Designing a minibinder against a Fictibacillus transmembrane secretion effector

The target is a transmembrane secretion effector from Fictibacillus, or possibly one domain of it.

Target sequence: MNDKITVFIEYKVNSDRVGQYEKYMKKVLAALKKDGVSTPVWMKAIDQDFLYVECFDVSDPQAYISIKEKRLSTDHSVYGALEQMISGGLSKLHCWAFQKKGEEAF

Starting binder sequence: HLTEEELVARLKAFAEENFPNAEKEGGEVAELAGHMKRAIRLYENSTDPRARRRLAKAIYLMEQYLREQLQ

Predicted starting complex, target first:
């Protein structure tokens, strides 16, 4: 299967940790690139406080399973630190993935 | 042939028509519809073309999934 998988991640950050989180995300984005995500997108919602979104493609379903497992692991050397910054911890990091079927719209 | 902005406008209309109360409702379908609506607002407020293209693709794929759930 050559079609890429689109990953959408959404979570809220603790209000007293926003500054820490935004500085730390530089490390998270670098780690994503090391894990094979070449152009991750990271955004803050302007109409819901403390809401952040990440969006990127991965090459195949196994790459998705691997990155999701790492992103949800409190033991991961980079991603695990987000446990303390995300409201409700990593169990509240919402992750959806989609594989395009049929006609290319993009 | 639609521009990216025209496509997202149609996806927004779909979400508003079919899931007007998604952010207040429970369940997997309503949850995803909520994510879609928030992603559309992020798209509308972004000036970064790379972020917009990435969001548009995610929104499009969410709509395809949600449309299947309505059948």
């Amino acid at each position: 299967m050559n079609d890429k998988i689109t990953v959408f991640i959404e979570y809220k950050v603790n209000s007293d940790r926003v500054g820490q989180y935004e500085k730390y995300m530089k490390k998270v984005l670098a780690a994503l690139k090391k894990d094979g995500v070449s152009t991750p997108v990271w955004m803050k919602a302007i109409d819901q406080d403390f809401l952040y979104v990440e969006c990127f493609d991965v090459s195949d379903p196994q790459a998705y399973i691997s990155i999701k497992e790492k992103r949800l692991s409190t033991d991961h050397s980079v991603y695990g630190a987000l446990e303390q910054m995300i409201s409700g911890g990593l169990s509240k990091l919402h992750c959806w993935a989609f594989q395009k079927k049929g006609e290319e719209a993009f | 042939h639609l521009t990216e902005e025209e496509l997202v406008a149609r996806l927004k209309a779909f979400a508003e028509e079919n899931f007007p109360n998604a952010e207040k409702e429970g369940g997997e379908v309503a949850e995803l519809a909520g994510h879609m609506k928030r992603a559309i607002r992020l798209y509308e407020n972004s000036t970064d073309p790379r972020a917009r293209r990435r969001l548009a693709k995610a929104i499009y794929l969410m709509e395809q999934y949600l449309r299947e759930q309505l059948q």

All structures and changes in binding described here are computed predictions, unconfirmed by measurement.

Round 1. Problem: The binder's Arg41, in helix 2, forms a salt bridge with target Asp47. Is Arg41→Ser predicted to weaken or strengthen the association? Solution: To weaken it greatly, so the starting sequence remains the working design. The variant has no reliable bound position, probably because serine lacks arginine's reach and positive charge.

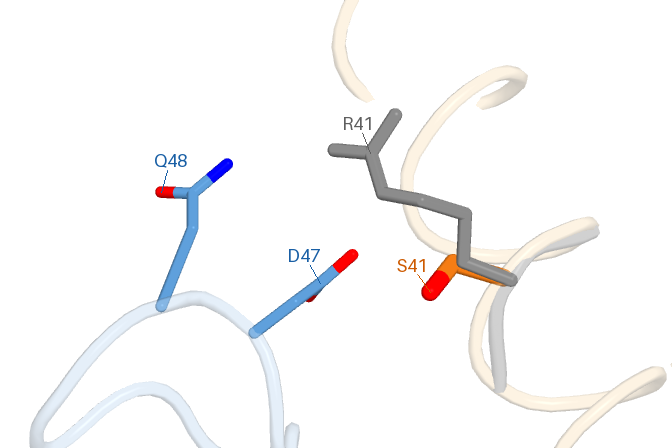
Arg41→Ser overlaid on the earlier pose near target Asp47 and Gln48, with the old side chain gray, the new one orange and target residues blue. These views use one predicted model apiece and draw its polar contacts as dashes; the text counts only contacts that most of the models share.

Round 2. Problem: Binder Arg38 forms a salt bridge with target Glu10 and touches Gln48 and Leu51, while binder Leu42 rests against target Met43, Ala45 and Val53. Is Arg38→His + Leu42→Glu a stronger or weaker predicted binder? Solution: Far weaker, and it cannot be docked convincingly. Losing the charge pair or putting an acid on a nonpolar patch could each be responsible.

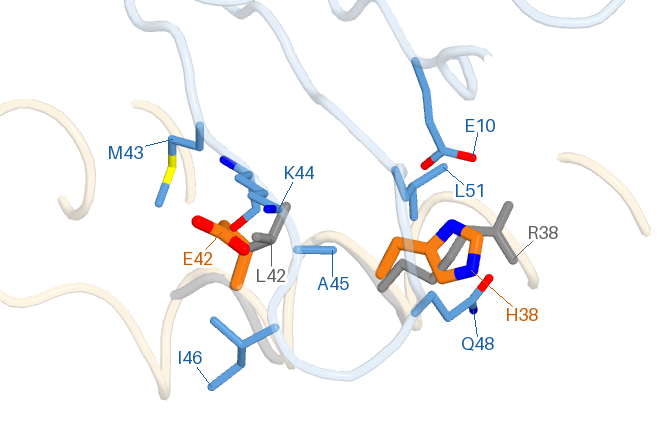
Arg38→His + Leu42→Glu overlaid on the earlier pose near target Glu10, Met43, Ala45, Gln48 and Leu51.

Round 3. Problem: Binder Ala58, in helix 3, only grazes target Thr6, Phe8 and Cys55. Should we expect Ala58→Val to be a downgrade? Solution: No, a predicted upgrade, and it joins the working design. Valine settles against target Phe8 and Cys55, its extra methyl groups likely filling space that alanine leaves empty.

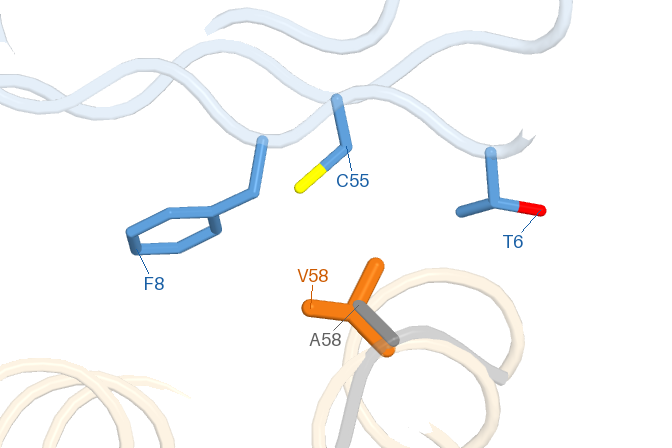
Ala58→Val beside target Thr6, Phe8 and Cys55.

Round 4. Problem: Binder Arg41 now touches target Asp47 and hydrogen-bonds to Gln48. Does Arg41→Tyr weaken or strengthen the modelled association? Solution: It weakens it severely, leaving the binder's placement uncertain. Since small and large neutral replacements both fare badly, this polar target loop seems to favor a flexible, positive side chain.

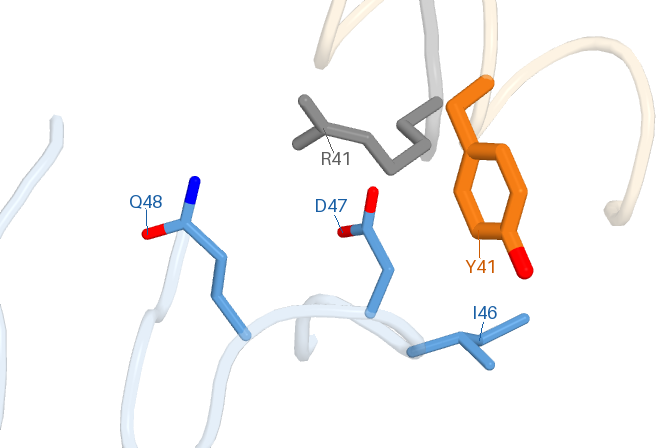
Arg41→Tyr beside target Ile46, Asp47 and Gln48.

Round 5. Problem: Binder Leu32 lies against target Trp96 and Phe98, and binder Leu61 against target Thr6, Phe98 and Lys100. Is Leu32→Phe + Leu61→Ile predicted to bind more strongly or more weakly? Solution: Much more weakly, with no dependable arrangement of the complex. Both mutations preserve hydrophobicity, which suggests a problem of shape at one or both sites.

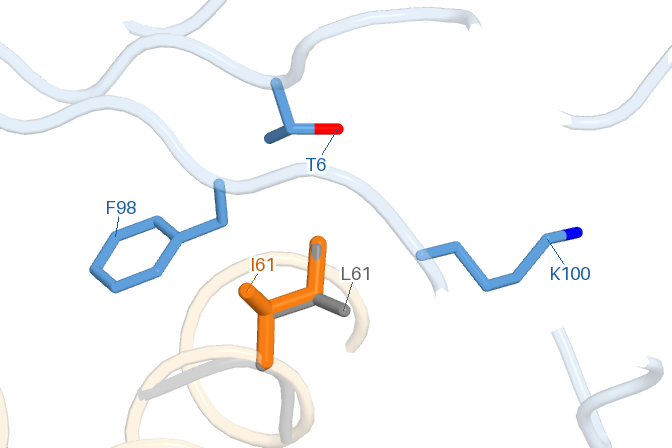
Leu61→Ile overlaid on the earlier pose near target Thr6, Phe98 and Lys100.

Round 6. Problem: Binder Tyr60 touches target Phe106, while binder Phe14 in helix 1 and Lys24 in a loop make no lasting contact. Is Phe14→Trp + Lys24→Asp + Tyr60→Glu a predicted downgrade? Solution: Yes. None of the new residues holds onto the target, and binder Ala56 and Val58 lose target Phe106 and Cys55, respectively. Trading an aromatic contact for an acid is a plausible cause, though the other mutations may contribute.

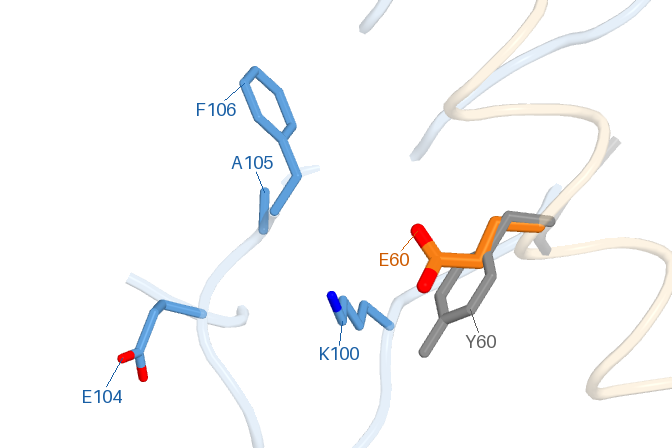
Tyr60→Glu near target Lys100, Glu104, Ala105 and Phe106.

Round 7. Problem: In helix 2, binder Glu28 touches target Trp96 and binder Ala39 touches target Phe8. Does Glu28→Val + Ala39→Val weaken or strengthen predicted binding? Solution: It weakens it greatly. Both valines keep those partners, although binder Tyr65 loses a contact with target Trp96. The contacts explain little; valine's poor fit to helices or crowding at position 39 may matter.

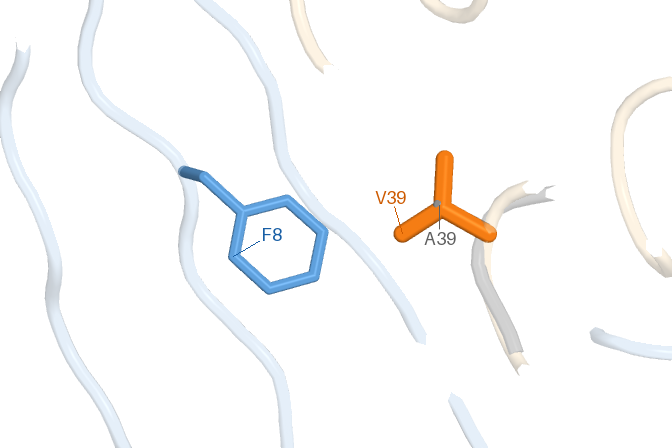
Ala39→Val beside target Phe8.

Round 8. Problem: Binder Glu28, Leu32 and Ala39 together cover target Trp96, Phe98 and Phe8. Is Glu28→Trp + Leu32→Trp + Ala39→Met a stronger or weaker predicted binder than the working design? Solution: Far weaker, and no trustworthy bound structure emerges. Three larger side chains probably overfill the space over these aromatic rings, but none can be singled out.

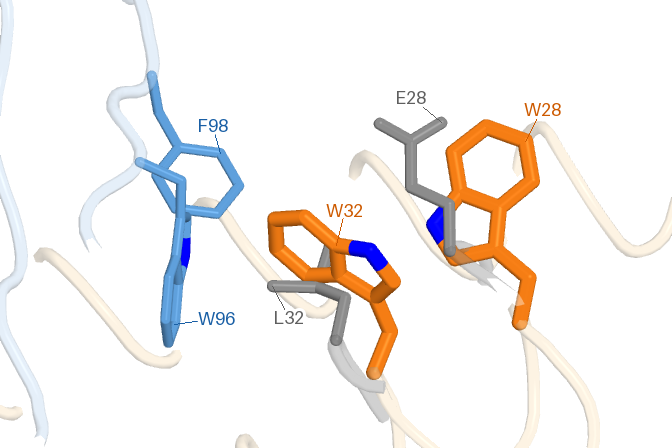
Leu32→Trp + Glu28→Trp beside target Trp96 and Phe98.

Round 9. Problem: Binder His35, in helix 2, hydrogen-bonds to target Glu10 and touches Phe8, His94 and Trp96. Should His35→Tyr count as a downgrade? Solution: Yes, a large one in the prediction. Tyrosine keeps the same neighbors but lacks the hydrogen bond, and binder Arg38 and Tyr65 lose target Leu51 and Trp96, respectively. The larger ring may crowd the site while leaving the target's acid less well paired.

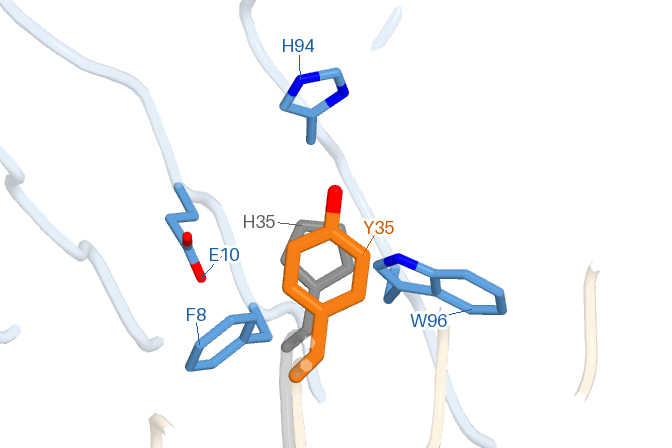
His35→Tyr among target Phe8, Glu10, His94 and Trp96.

Round 10. Problem: Binder Glu28 leans on target Trp96. Does Glu28→Trp alone weaken or strengthen the computed association? Solution: It weakens it, though less than the combination in round 8. The new ring still touches target Trp96, which gains a contact from binder Glu31 and a hydrogen bond from binder His35 but loses binder Tyr65. These shifts offer no clear reason for the decline.

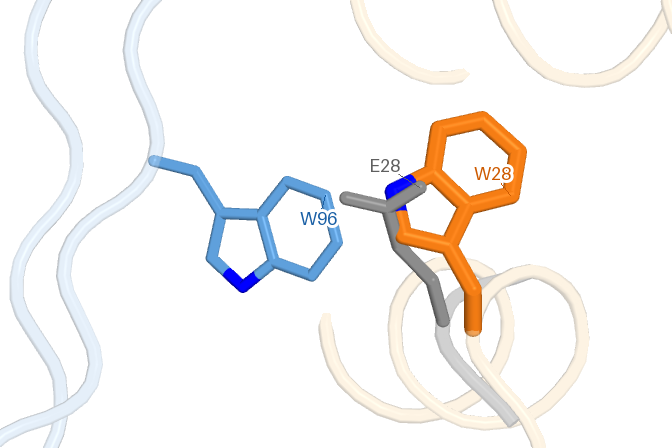
Glu28→Trp beside target Trp96.

Round 11. Problem: Binder Ala51, in helix 3, sits against target Met43. Is Ala51→Trp expected to bind more strongly or more weakly? Solution: Far more weakly, and its position on the target is unresolved. A site where a methyl group already reaches the target probably has no room for tryptophan.

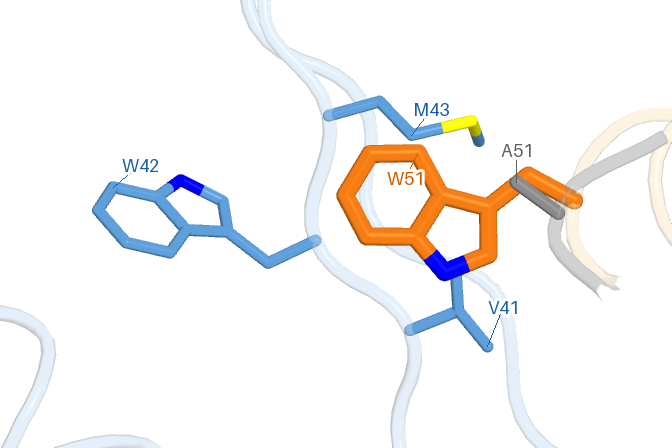
Ala51→Trp near target Val41, Trp42 and Met43.

Round 12. Problem: Binder His35 sits among target Phe8, His94 and Trp96 and hydrogen-bonds to Glu10, while binder Gln64 in helix 3 has no regular target partner. Is His35→Ser + Gln64→Glu a downgrade? Solution: No, a predicted upgrade, and both mutations are kept. Ser35 hydrogen-bonds to target Glu10 and Trp96, while Glu64 stays unengaged. Binder Glu31 gains contact with target Trp96 as binder Tyr65 loses it, and binder Val58 loses target Cys55. A compact hydroxyl group may satisfy both target partners where tyrosine cannot, but serine's effect is not isolated.

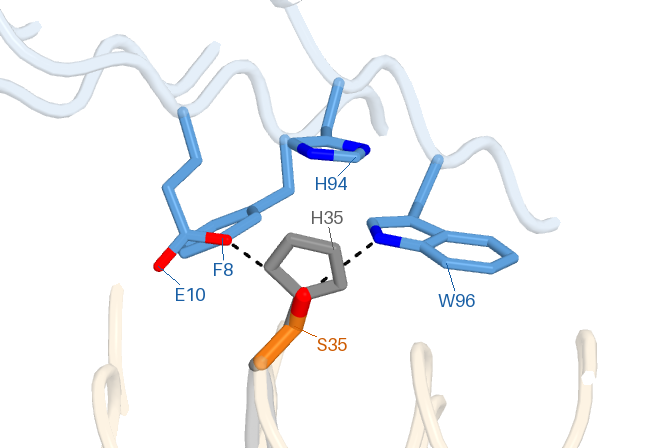
His35→Ser among target Phe8, Glu10, His94 and Trp96.

Round 13. Problem: Binder Glu64 makes no persistent target contact. Does Glu64→Pro weaken or strengthen predicted binding? Solution: It weakens it. Proline makes no lasting contact either, so the likely cost is internal: lacking a backbone amide hydrogen, it tends to disrupt a helix.

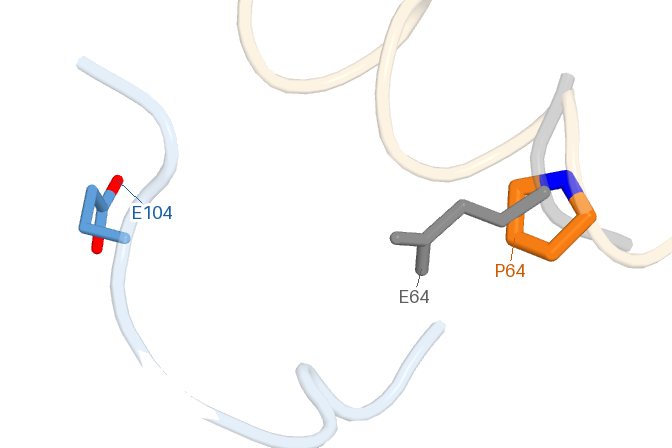
Glu64→Pro near target Glu104.

Round 14. Problem: Binder Arg54, in helix 3, touches target Val41 and hydrogen-bonds to the Thr39 side chain and the backbone of Thr39 and Cys55. Is Arg54→Met a stronger or weaker predicted binder? Solution: Stronger, and it becomes the working design. Methionine gives up those bonds and nestles against target Val41, Cys55 and Phe56. A flexible nonpolar chain probably suits these strand residues and avoids the cost of partly burying a charge.

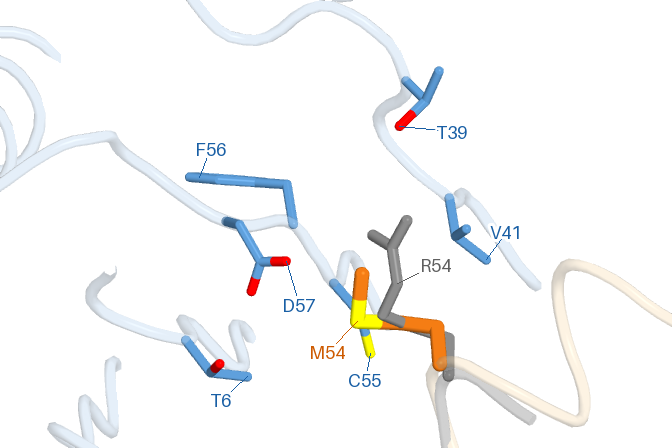
Arg54→Met near target Thr39, Val41, Cys55 and Phe56.

Round 15. Problem: Binder Thr3 lies in a loop away from the target. Should Thr3→Ser be considered a downgrade? Solution: No, the prediction is essentially a lateral move, and threonine stays. Serine is also out of contact, which likely explains why this conservative mutation matters so little.

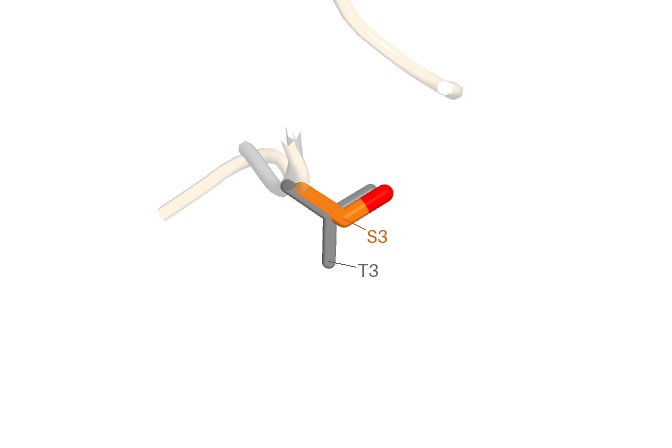
Thr3→Ser, with no target residue near enough to draw.

Round 16. Problem: Binder Glu16 in helix 1, Ala22 in a loop and Glu63 in helix 3 all lack stable target contacts. Does Glu16→Gln + Ala22→Pro + Glu63→Tyr weaken or strengthen the modelled association? Solution: It strengthens it, and all three carry forward. None engages the target steadily, although binder Arg41 gains contact with target Gln48. A stiffer loop or less negative charge might help, but the contacts do not settle the cause.

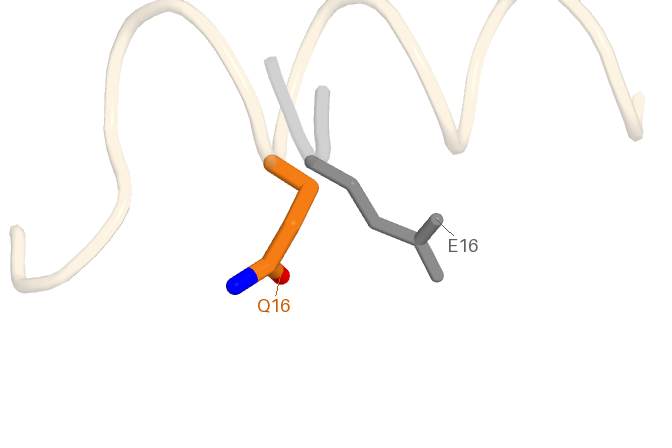
Glu16→Gln, with no target residue near enough to draw.

Round 17. Problem: Binder Arg41 touches target Gln48, binder Leu61 meets target Thr6 and Phe98, and binder Met62 meets target Phe8 and Phe98. Is Arg41→Tyr + Leu61→Val + Met62→Ile a stronger or weaker predicted binder? Solution: Much weaker, with no well-defined binding mode. Round 4 suggests that tyrosine could be enough to explain this, and two side chains that branch near the backbone may also fit helix 3 poorly.

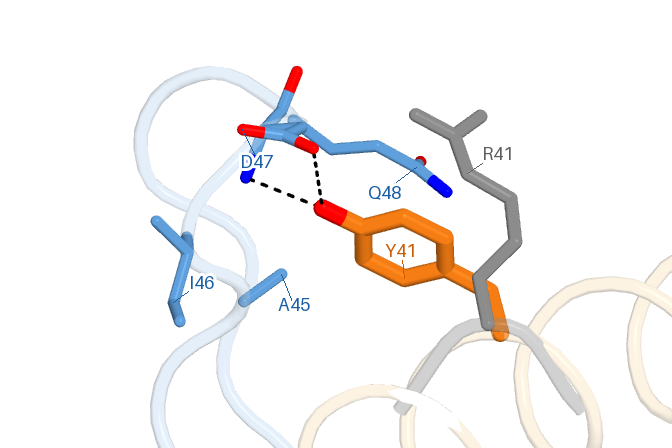
Arg41→Tyr near target Ala45, Ile46, Asp47 and Gln48.

Round 18. Problem: Binder Leu32 rests on target Trp96 and Phe98. Is Leu32→Phe on its own a downgrade? Solution: Yes, a large predicted one. Phenylalanine meets the same rings. Binder Ser35 gains packing against target Trp96 and binder Arg38 gains a backbone hydrogen bond to target Gln48, but binder Leu7 loses target Phe106. The rigid ring may shift how the binder sits, which would also fit rounds 5 and 8.

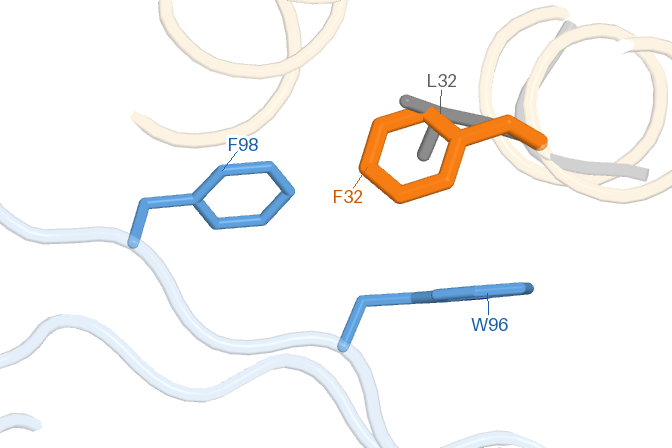
Leu32→Phe beside target Trp96 and Phe98.

The best design overall is the working design from round 16, predicted to bind far better than the start. It carries Glu16→Gln + Ala22→Pro + His35→Ser + Arg54→Met + Ala58→Val + Glu63→Tyr + Gln64→Glu.

Final binder sequence: HLTEEELVARLKAFAQENFPNPEKEGGEVAELAGSMKRAIRLYENSTDPRARRMLAKVIYLMYEYLREQLQ

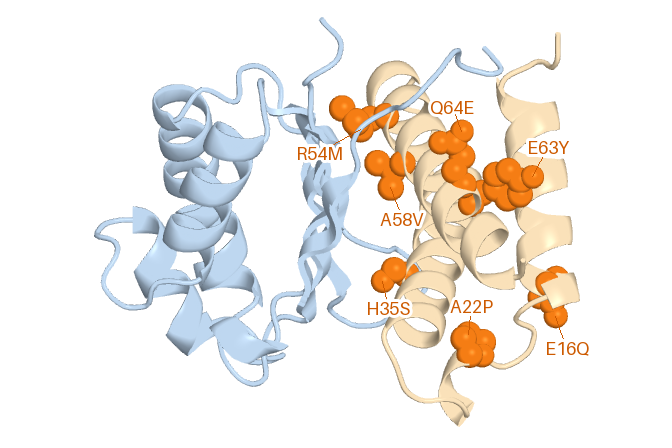
The final complex, with the target pale blue, the binder pale orange and side chains that differ from the start as orange spheres.

The predictions favor a binder whose helices 2 and 3 lay small and medium nonpolar side chains across the target's strands. Binder Leu32, Ala39, Val58, Leu61 and Met62 cover target Phe8, Trp96 and Phe98. Binder Leu42, Met54 and Leu55 cover the patch around target Val41, Met43, Val53 and Cys55, while binder Leu7 and Ala56 hold target Phe106. Valine at 58 and methionine at 54 are the gains traced to single mutations.

Among the binder's polar positions, the predictions favor arginine at 38 to pair with target Glu10, arginine at 41 beside target Asp47 and Gln48, and glutamate at 28. Serine at 35, bonding to target Glu10 and Trp96, is favored in combination with binder Glu64. They disfavor bulky rings at binder positions 28, 32, 41 and 51, tyrosine at 35, serine at 41 and proline at 64. Acids at 42 and 60, larger residues at 39, and valine or isoleucine at 61 and 62 also look risky, though that evidence comes only from combined mutations.